Side-chain swaps in an antibody against a peptidoglycan-associated lipoprotein

A phenylalanine set between two aspartates marks this site on the peptidoglycan-associated lipoprotein of Acidobacteriota, a surface of loops and short stretches of helix. The binder is an antibody Fv. All structures and binding effects here are computed, and none is measured.

Target: MRVSKSLTPLSLSALLAVGLGVACSKPKPAPAPAPAPAPAPVAAPAPAPAPAGPTAEELAQQRRDAEMKQYAADKAAALKNIHFDFDKSDIMESDRPTLQGIADFMKKYSDVKIQVAGNCDERGTNEYNLALGNRRAAAALDYLKGLGVDESRVSTISYGKEKPLCSDSNEACWSQNRRDEFTATTEHVAQ

Starting binder: VH: QVHLVQSGAEVKKPGASVKVSCKASGYTSPYDLIHWVRQAPGQRLEWMGWIDVGEGKARYSQKFQDRVTITRDTSASTAYMELSSLRSEDTAVYYCALLRIGEGPDTLDIWGQGTMVTVSS VL: DIVMTQSPDSLAVSLGERATINCKSSQNLLSPYYGKNYLAWYQQKPGQPPKLLFYWASTRFSGVPDRFSGSGSGTDFTLTISSLQAEDVAVYYCHQYYALPETFGGGTKVEIK

The predicted pose of the binder on its target:
Amino acid sequence: MRVSKSLTPLSLSALLAVGLGVACSKPKPAPAPAPAPAPAPVAAPAPAPAPAGPTAEELAQQRRDAEMKQYAADKAAALKNIHFDFDKSDIMESDRPTLQGIADFMKKYSDVKIQVAGNCDERGTNEYNLALGNRRAAAALDYLKGLGVDESRVSTISYGKEKPLCSDSNEACWSQNRRDEFTATTEHVAQ
Amino acid sequence: QVHLVQSGAEVKKPGASVKVSCKASGYTSPYDLIHWVRQAPGQRLEWMGWIDVGEGKARYSQKFQDRVTITRDTSASTAYMELSSLRSEDTAVYYCALLRIGEGPDTLDIWGQGTMVTVSS
Amino acid sequence: DIVMTQSPDSLAVSLGERATINCKSSQNLLSPYYGKNYLAWYQQKPGQPPKLLFYWASTRFSGVPDRFSGSGSGTDFTLTISSLQAEDVAVYYCHQYYALPETFGGGTKVEIK
């Protein structure tokens, strides 16, 4: 599908030149020249008014900027990772407050959509971990639905074990990698 | 029920290589890990490495990394551990063990019977 | 590497008496997010492979008698046999599966006094 080119004609400026007077013009008597008006006195420049407070548009822009600043802070506070035990996709009790916070954030900013990305540690095949990541993302989606979030506002993806946060082969690292990440895919826009 | 059956005892000279097999009988998952652990006489168990059965990706203990190769043949349901440049200190029983992804404990519950490897001049 | 230290190296206990085996790790084995200790206990009899007794420090593996218990957290772990039976004569090993390389304790030989 292609957008039609605008046909705003450069060339048709010449047609405007065609509107010149044609040979059929009747001469009008020229009106007597009006007397030149007396030169108006050059008014002294009015003193510049003291700067007023912000204009209505400046104030509206300040409100939008403040709202976007608050949104960025709220997003950073809410969109925290949740974690899973080895080979599990059950939502851990300790992560319920995080999911509640995400739900509350999405209720406050009704135009936001998020993606849940499921992730795994290095153990197992890419195929198994892709499926496990899908289950982890789906578990978070289902939990958010139970908290009243419209599922059309949440998409899911799995990165399996392909996007690790760390590469050490120990539980300190593996437990960080067994996670769901939450990112905004449609950001809030202040009106 | 999964059982791991290992190849028989071996006697080797220093400098040789040994290749021990570990055949899984019963259902295993392509997602499972096969571990290799050895035990010299009267000594502690010593982890050598593992292999991811489905992808064939192996991880090794640094101690053995230069001399050990772990492989698998999925069509035969068999894992192999090859240890090269053998020394008398490599005299040990060599075990394979299974970590079942998606089932069981998150550690080694199914062990092979062990393969004695003796390195003597 | 995480060093696993068992004590004692050997233990002689009368039938029906309590046997206590200690295991200390050089690093914390408690998962930062899951709240479980990545420590297992094994029993090994002569000529046999190890048999799993406990995982996650205190979770009993299927078929392990009630007289066995596992406890501890972090770096200090204990296997207890509350009333020693003849069939409990074996070497017992602790095992960390928190980090690669996985490592085992030096073993504790339990004998009848």

Binder residues carry HC (heavy chain) or LC (light chain) and are numbered sequentially along each chain, without an antibody numbering scheme. Untagged residues belong to the target. Each mutant is made from, and compared with, the best design so far.

1. Is HC I101T + LC Y33G + LC Y98G likely to gain or lose affinity? It is predicted to lose a great deal, and is dropped. Originally, HC Ile101 in CDR-H3 rests against Phe86 and Tyr128, LC Tyr33 in CDR-L1 covers His83, Ser175 and Gln176, and LC Tyr98 in CDR-L3 lies along Asn170 to Ala172. The mutant cannot be placed reliably, perhaps because so much contact surface disappears at once.

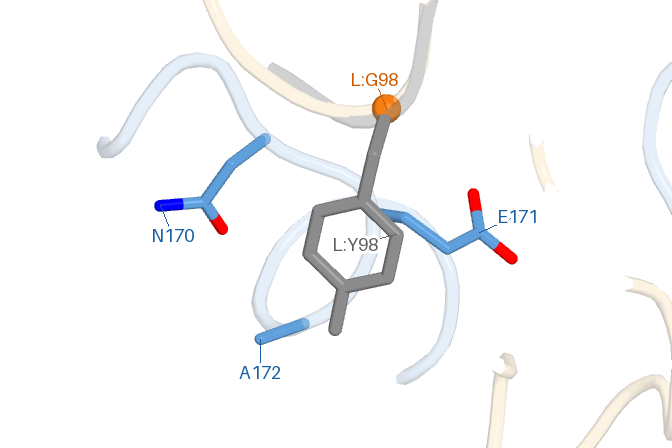
LC Y98G is overlaid on the earlier design's pose beside Asn170, Glu171 and Ala172, with the old side chain gray, the new orange and the target's residues blue. Throughout, dashed lines are the polar contacts of just the one model drawn; a bond that most other predictions lack is treated as absent in the text.

2. What consequence does HC W50M + LC P32T have? Predicted binding becomes weaker, so neither swap stays. HC Trp50 in CDR-H2 had leaned on Arg123, and LC Pro32 on Ala172 and Ser175. The new arrangement is uncertain, but giving up a flat ring and a loop-stiffening proline may loosen the fit.

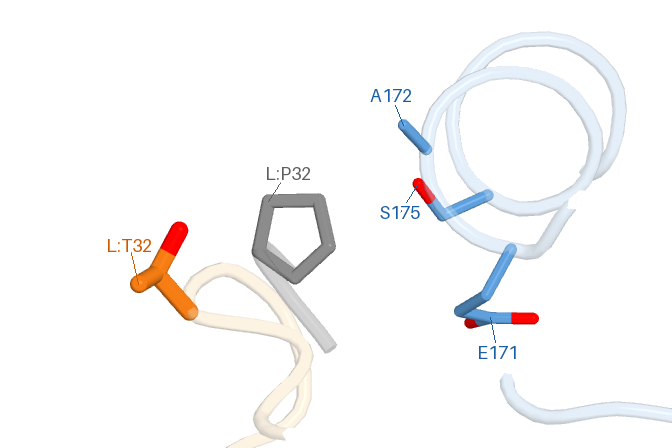
LC P32T is shown with Glu171, Ala172 and Ser175.

3. Gain, loss or no change from HC Y31F + HC R59V + LC L100I? A large predicted loss, and the mutant is discarded. HC Tyr31 in CDR-H1 had touched Thr125 and Tyr128, while LC Leu100 met Ser169 and Trp174. HC Arg59 had formed a salt bridge with Glu122 and a hydrogen bond with Ser169. Valine can do neither, a plausible cause, though no dependable structure confirms it.

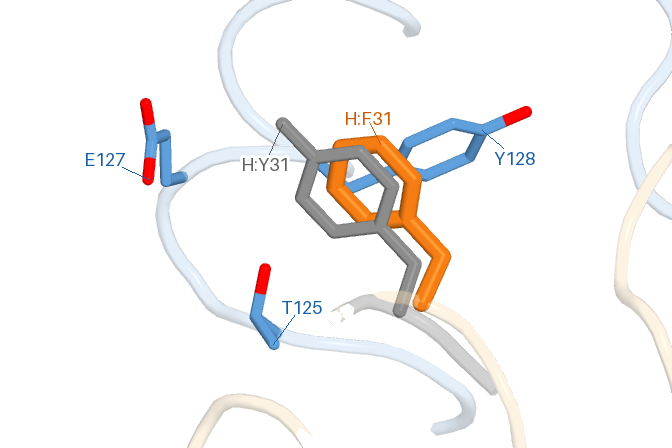
HC Y31F is overlaid on the earlier design's pose beside Thr125, Glu127 and Tyr128.

4. Might HC I101G + HC G102Y + LC A99Q be expected to bind more poorly? Yes, much poorer binding is expected, and the starting design stands. The swaps remove the side chain facing Phe86 and Tyr128, enlarge the glycine whose backbone bonds to Asp87, and lengthen the alanine against Asn170. Lost contact and crowding are both possible, as the model settles on no trustworthy placement.

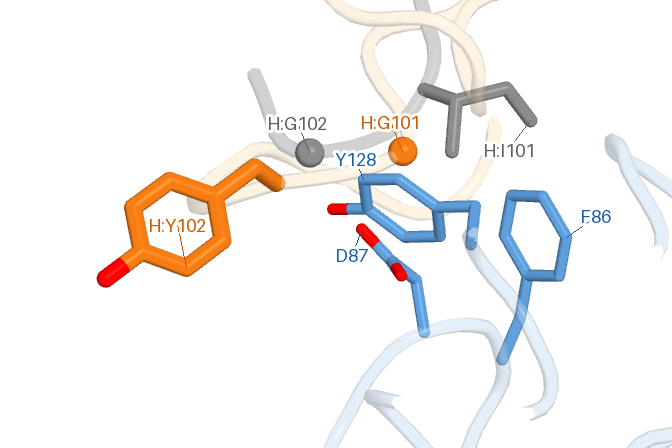
HC I101G + HC G102Y is shown with Phe86, Asp87 and Tyr128.

5. Is HC R59K + LC Y34S an upgrade on the best design so far? Yes, a large predicted upgrade, and both swaps carry forward. HC Lys59 keeps the arginine's links to Glu122 and Ser169. LC Tyr34 had hydrogen-bonded to Asp85 and pressed against it and Met92, whereas serine only grazes them. HC Asp52 loses its bond to the Thr125 backbone, and HC Asp106 is no longer close to the like-charged Asp85. Less repulsion might help, but the contacts do not explain so large a gain.

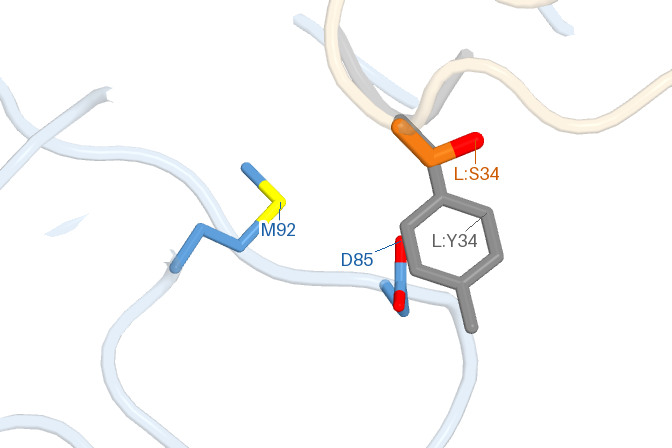
LC Y34S is shown with Asp85 and Met92.

6. Does HC D52L + LC K36S + LC Y38K impair binding? No, predicted binding improves, and all three are kept. HC Leu52 settles against Gly124 and Thr125, which the aspartate hardly reached. LC Ser36 hydrogen-bonds to Asp85 in place of the lysine's salt bridge. LC Lys38 takes over that bridge and still touches Glu171, though without the tyrosine's hydrogen bond. HC Leu33 also gains contact with Arg123. The closer fit may outweigh the like charges now nearby: LC Lys38 with Arg178, and again HC Asp106 with Asp85.

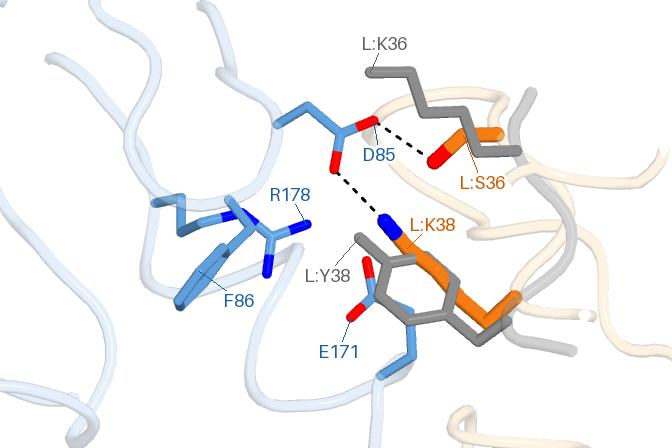
LC Y38K + LC K36S is shown with Asp85, Phe86, Glu171 and Arg178.

7. Is HC R100L + HC I101F likely to gain or lose affinity? It is predicted to gain, and becomes the best design so far. HC Phe101 retains the isoleucine's contacts with Phe86 and Tyr128 and also reaches Arg123 and Gly124. A flat ring plausibly fills this partly aromatic patch better. Neither residue at HC position 100 touches the target consistently, but an indirect contribution cannot be excluded.

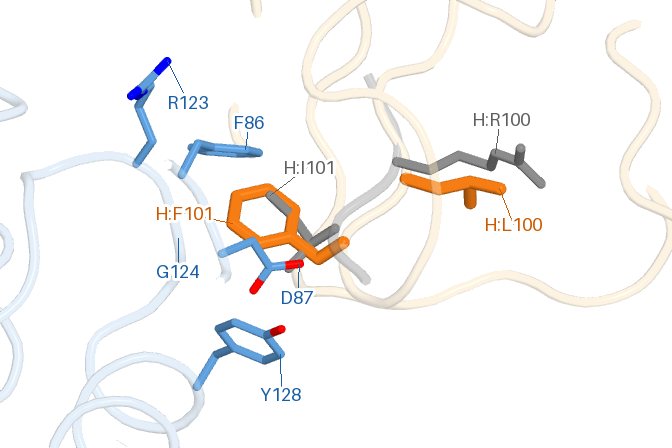
HC I101F + HC R100L is shown with Phe86, Asp87, Arg123, Gly124 and Tyr128.

8. What consequence does HC L99V + LC S34K + LC Y98L have? Predicted binding becomes much weaker, so the swaps are rejected. The shorter HC Val99 loses the leucine's contact with Phe86. LC Ser34 by now nestles against Asp85 and Met92 and hydrogen-bonds to Arg178, whereas lysine makes no lasting contact, perhaps repelled by that arginine. LC Leu98 preserves the tyrosine's contacts with Glu171, but LC Lys38 loses a salt bridge it had acquired there.

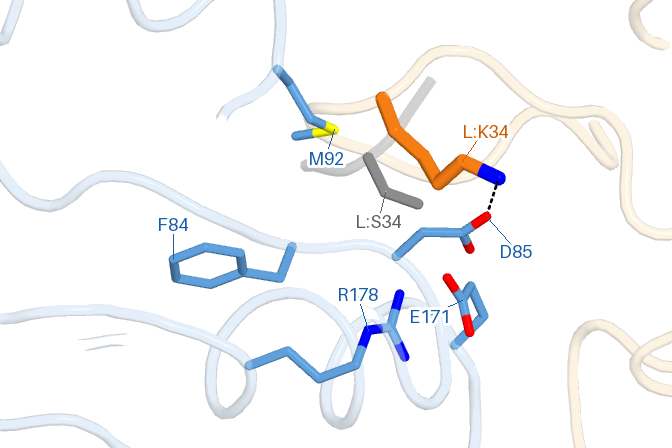
LC S34K is shown with Phe84, Asp85, Met92, Glu171 and Arg178.

9. Gain, loss or no change from HC L52T + LC S34Q? A predicted loss, and neither is kept. HC Thr52 still meets Gly124 but loses Thr125. LC Gln34 keeps the serine's partners and adds a hydrogen bond to the Phe84 backbone. However, LC Ser36 loses its bond to Asp85 and LC Lys38 its bridge to Glu171, so the added contact may come at its neighbors' expense.

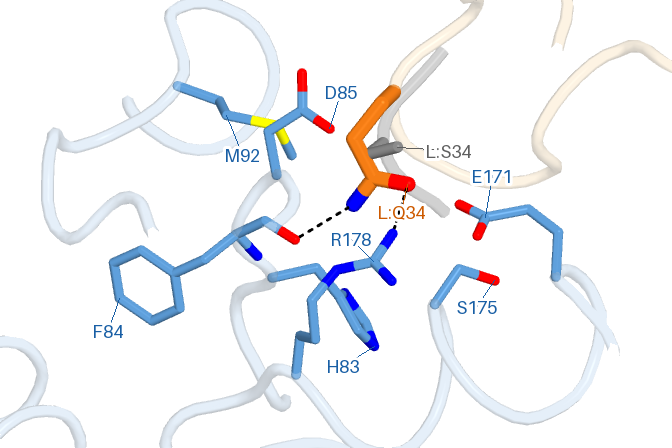
LC S34Q is shown with His83, Phe84, Asp85, Met92, Glu171, Ser175 and Arg178.

10. Might HC Y31V + LC Y98N be expected to bind more poorly? Yes, poorer binding is expected, and both tyrosines stay. HC Val31 still touches Thr125 and Tyr128, presumably over a smaller area. LC Asn98 maintains the backbone hydrogen bond with Glu171 but no longer lies against that residue, and LC Lys38 loses its bridge to it. Weaker engagement of Glu171 may contribute.

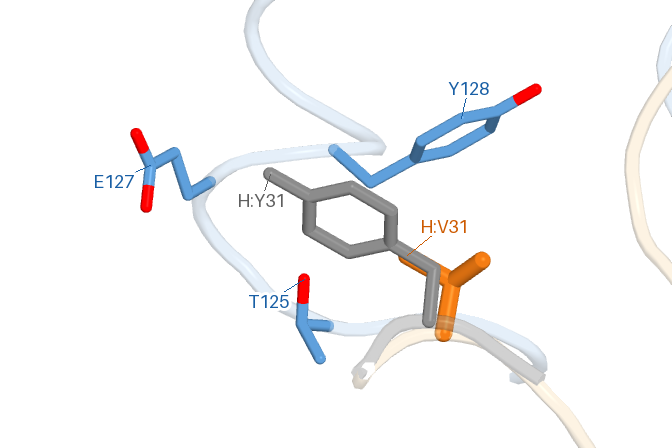
HC Y31V is shown with Thr125, Glu127 and Tyr128.

11. Is HC G102I + LC S31D + LC Y33D an upgrade on the best design so far? No, it is a large predicted downgrade and is set aside. HC Gly102 had bonded to Asp87, LC Ser31 had bonded to Glu171, and LC Tyr33 had covered His83, Ser175 and Gln176. No convincing complex emerges. Added negative charge near Glu171, the missing ring and a crowded CDR-H3 are all possible causes.

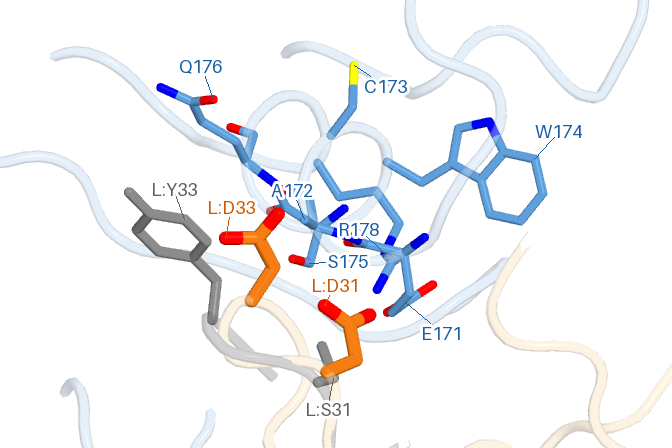
LC Y33D + LC S31D is overlaid on the earlier design's pose beside Glu171 through Gln176 and Arg178.

12. Does HC E55Q + LC Y33P impair binding? Yes, predicted binding is badly impaired, and the pair is dropped. HC Gln55 keeps its contacts with Thr125 and the Asn126 backbone, but the glutamate's salt bridge with Lys161 becomes a hydrogen bond. LC Pro33 touches His83 and Ser175 but loses Gln176. Proline may also reshape CDR-L1, since LC Ser34 and LC Ser36 lose their bonds to Arg178 and Asp85.

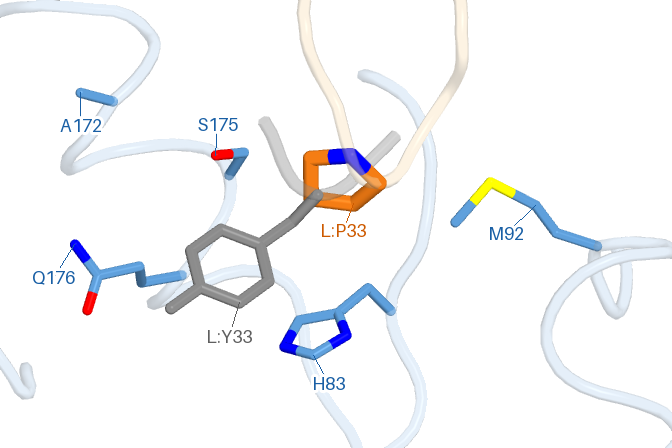
LC Y33P is shown with His83, Met92, Ala172, Ser175 and Gln176.

13. Is LC Y33L + LC Y98R likely to gain or lose affinity? It is predicted to lose, and is not retained. LC Leu33 still meets His83, Ser175 and Gln176, and LC Arg98 keeps the contacts with Glu171 without forming a salt bridge. LC Ser34 trades contact with Met92 for a hydrogen bond to Asp85. These small differences leave the loss unexplained.

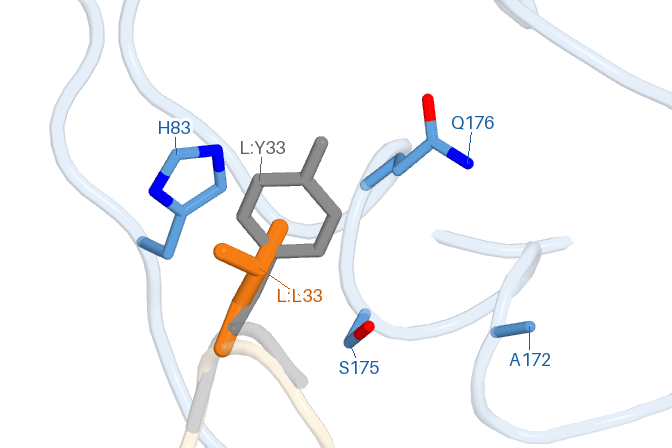
LC Y33L is shown with His83, Ala172, Ser175 and Gln176.

14. What consequence does HC Y31F + HC F101W + LC S31D have? Predicted binding becomes much weaker, and the swaps are rejected. HC Phe31 keeps the tyrosine's contacts and adds Gly124. HC Trp101 still touches Phe86 and Tyr128 and bonds to Asp87, but loses Arg123 and Gly124. LC Asp31 bonds to Ser175 while bringing its negative charge close to Glu171, the serine's former partner. Repulsion and an oversized ring could both contribute.

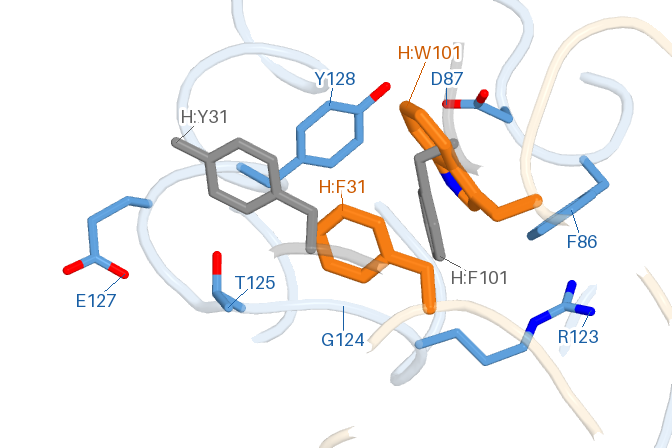
HC F101W + HC Y31F is shown with Phe86, Asp87, Arg123, Gly124, Thr125, Glu127 and Tyr128.

The best design overall is mutant 7, which has a confidently modelled interface and is predicted to bind far better than the start. It carries HC D52L + HC R59K + HC R100L + HC I101F + LC Y34S + LC K36S + LC Y38K.

Final binder: VH: QVHLVQSGAEVKKPGASVKVSCKASGYTSPYDLIHWVRQAPGQRLEWMGWILVGEGKAKYSQKFQDRVTITRDTSASTAYMELSSLRSEDTAVYYCALLLFGEGPDTLDIWGQGTMVTVSS VL: DIVMTQSPDSLAVSLGERATINCKSSQNLLSPYSGSNKLAWYQQKPGQPPKLLFYWASTRFSGVPDRFSGSGSGTDFTLTISSLQAEDVAVYYCHQYYALPETFGGGTKVEIK

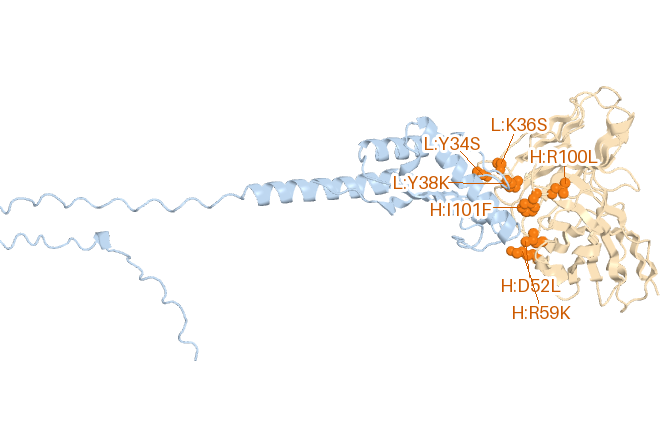
The whole final complex is shown with the target pale blue, the binder pale orange and the side chains that differ from the start as orange spheres.

What this target wants is inferred from grouped swaps, so no position is proven alone. Around Phe86, Arg123, Gly124, Thr125 and Tyr128, the predictions favor fitted nonpolar surfaces: HC Phe101, HC Leu99 and HC Leu52, alongside the rings of HC Tyr31 and HC Trp50. They favor opposite charges elsewhere, with HC Lys59 at Glu122, HC Glu55 at Lys161, and LC Lys38 between Asp85 and Glu171. Small hydrogen-bonding serines suit LC positions 31, 34 and 36, while LC Tyr33 and LC Tyr98 lie against the helix spanning Glu171 to Gln176. The predictions argue against acidic side chains beside Glu171, long ones at LC position 34, bulk in place of HC Gly102, and trimming away the interface's aromatic rings wholesale.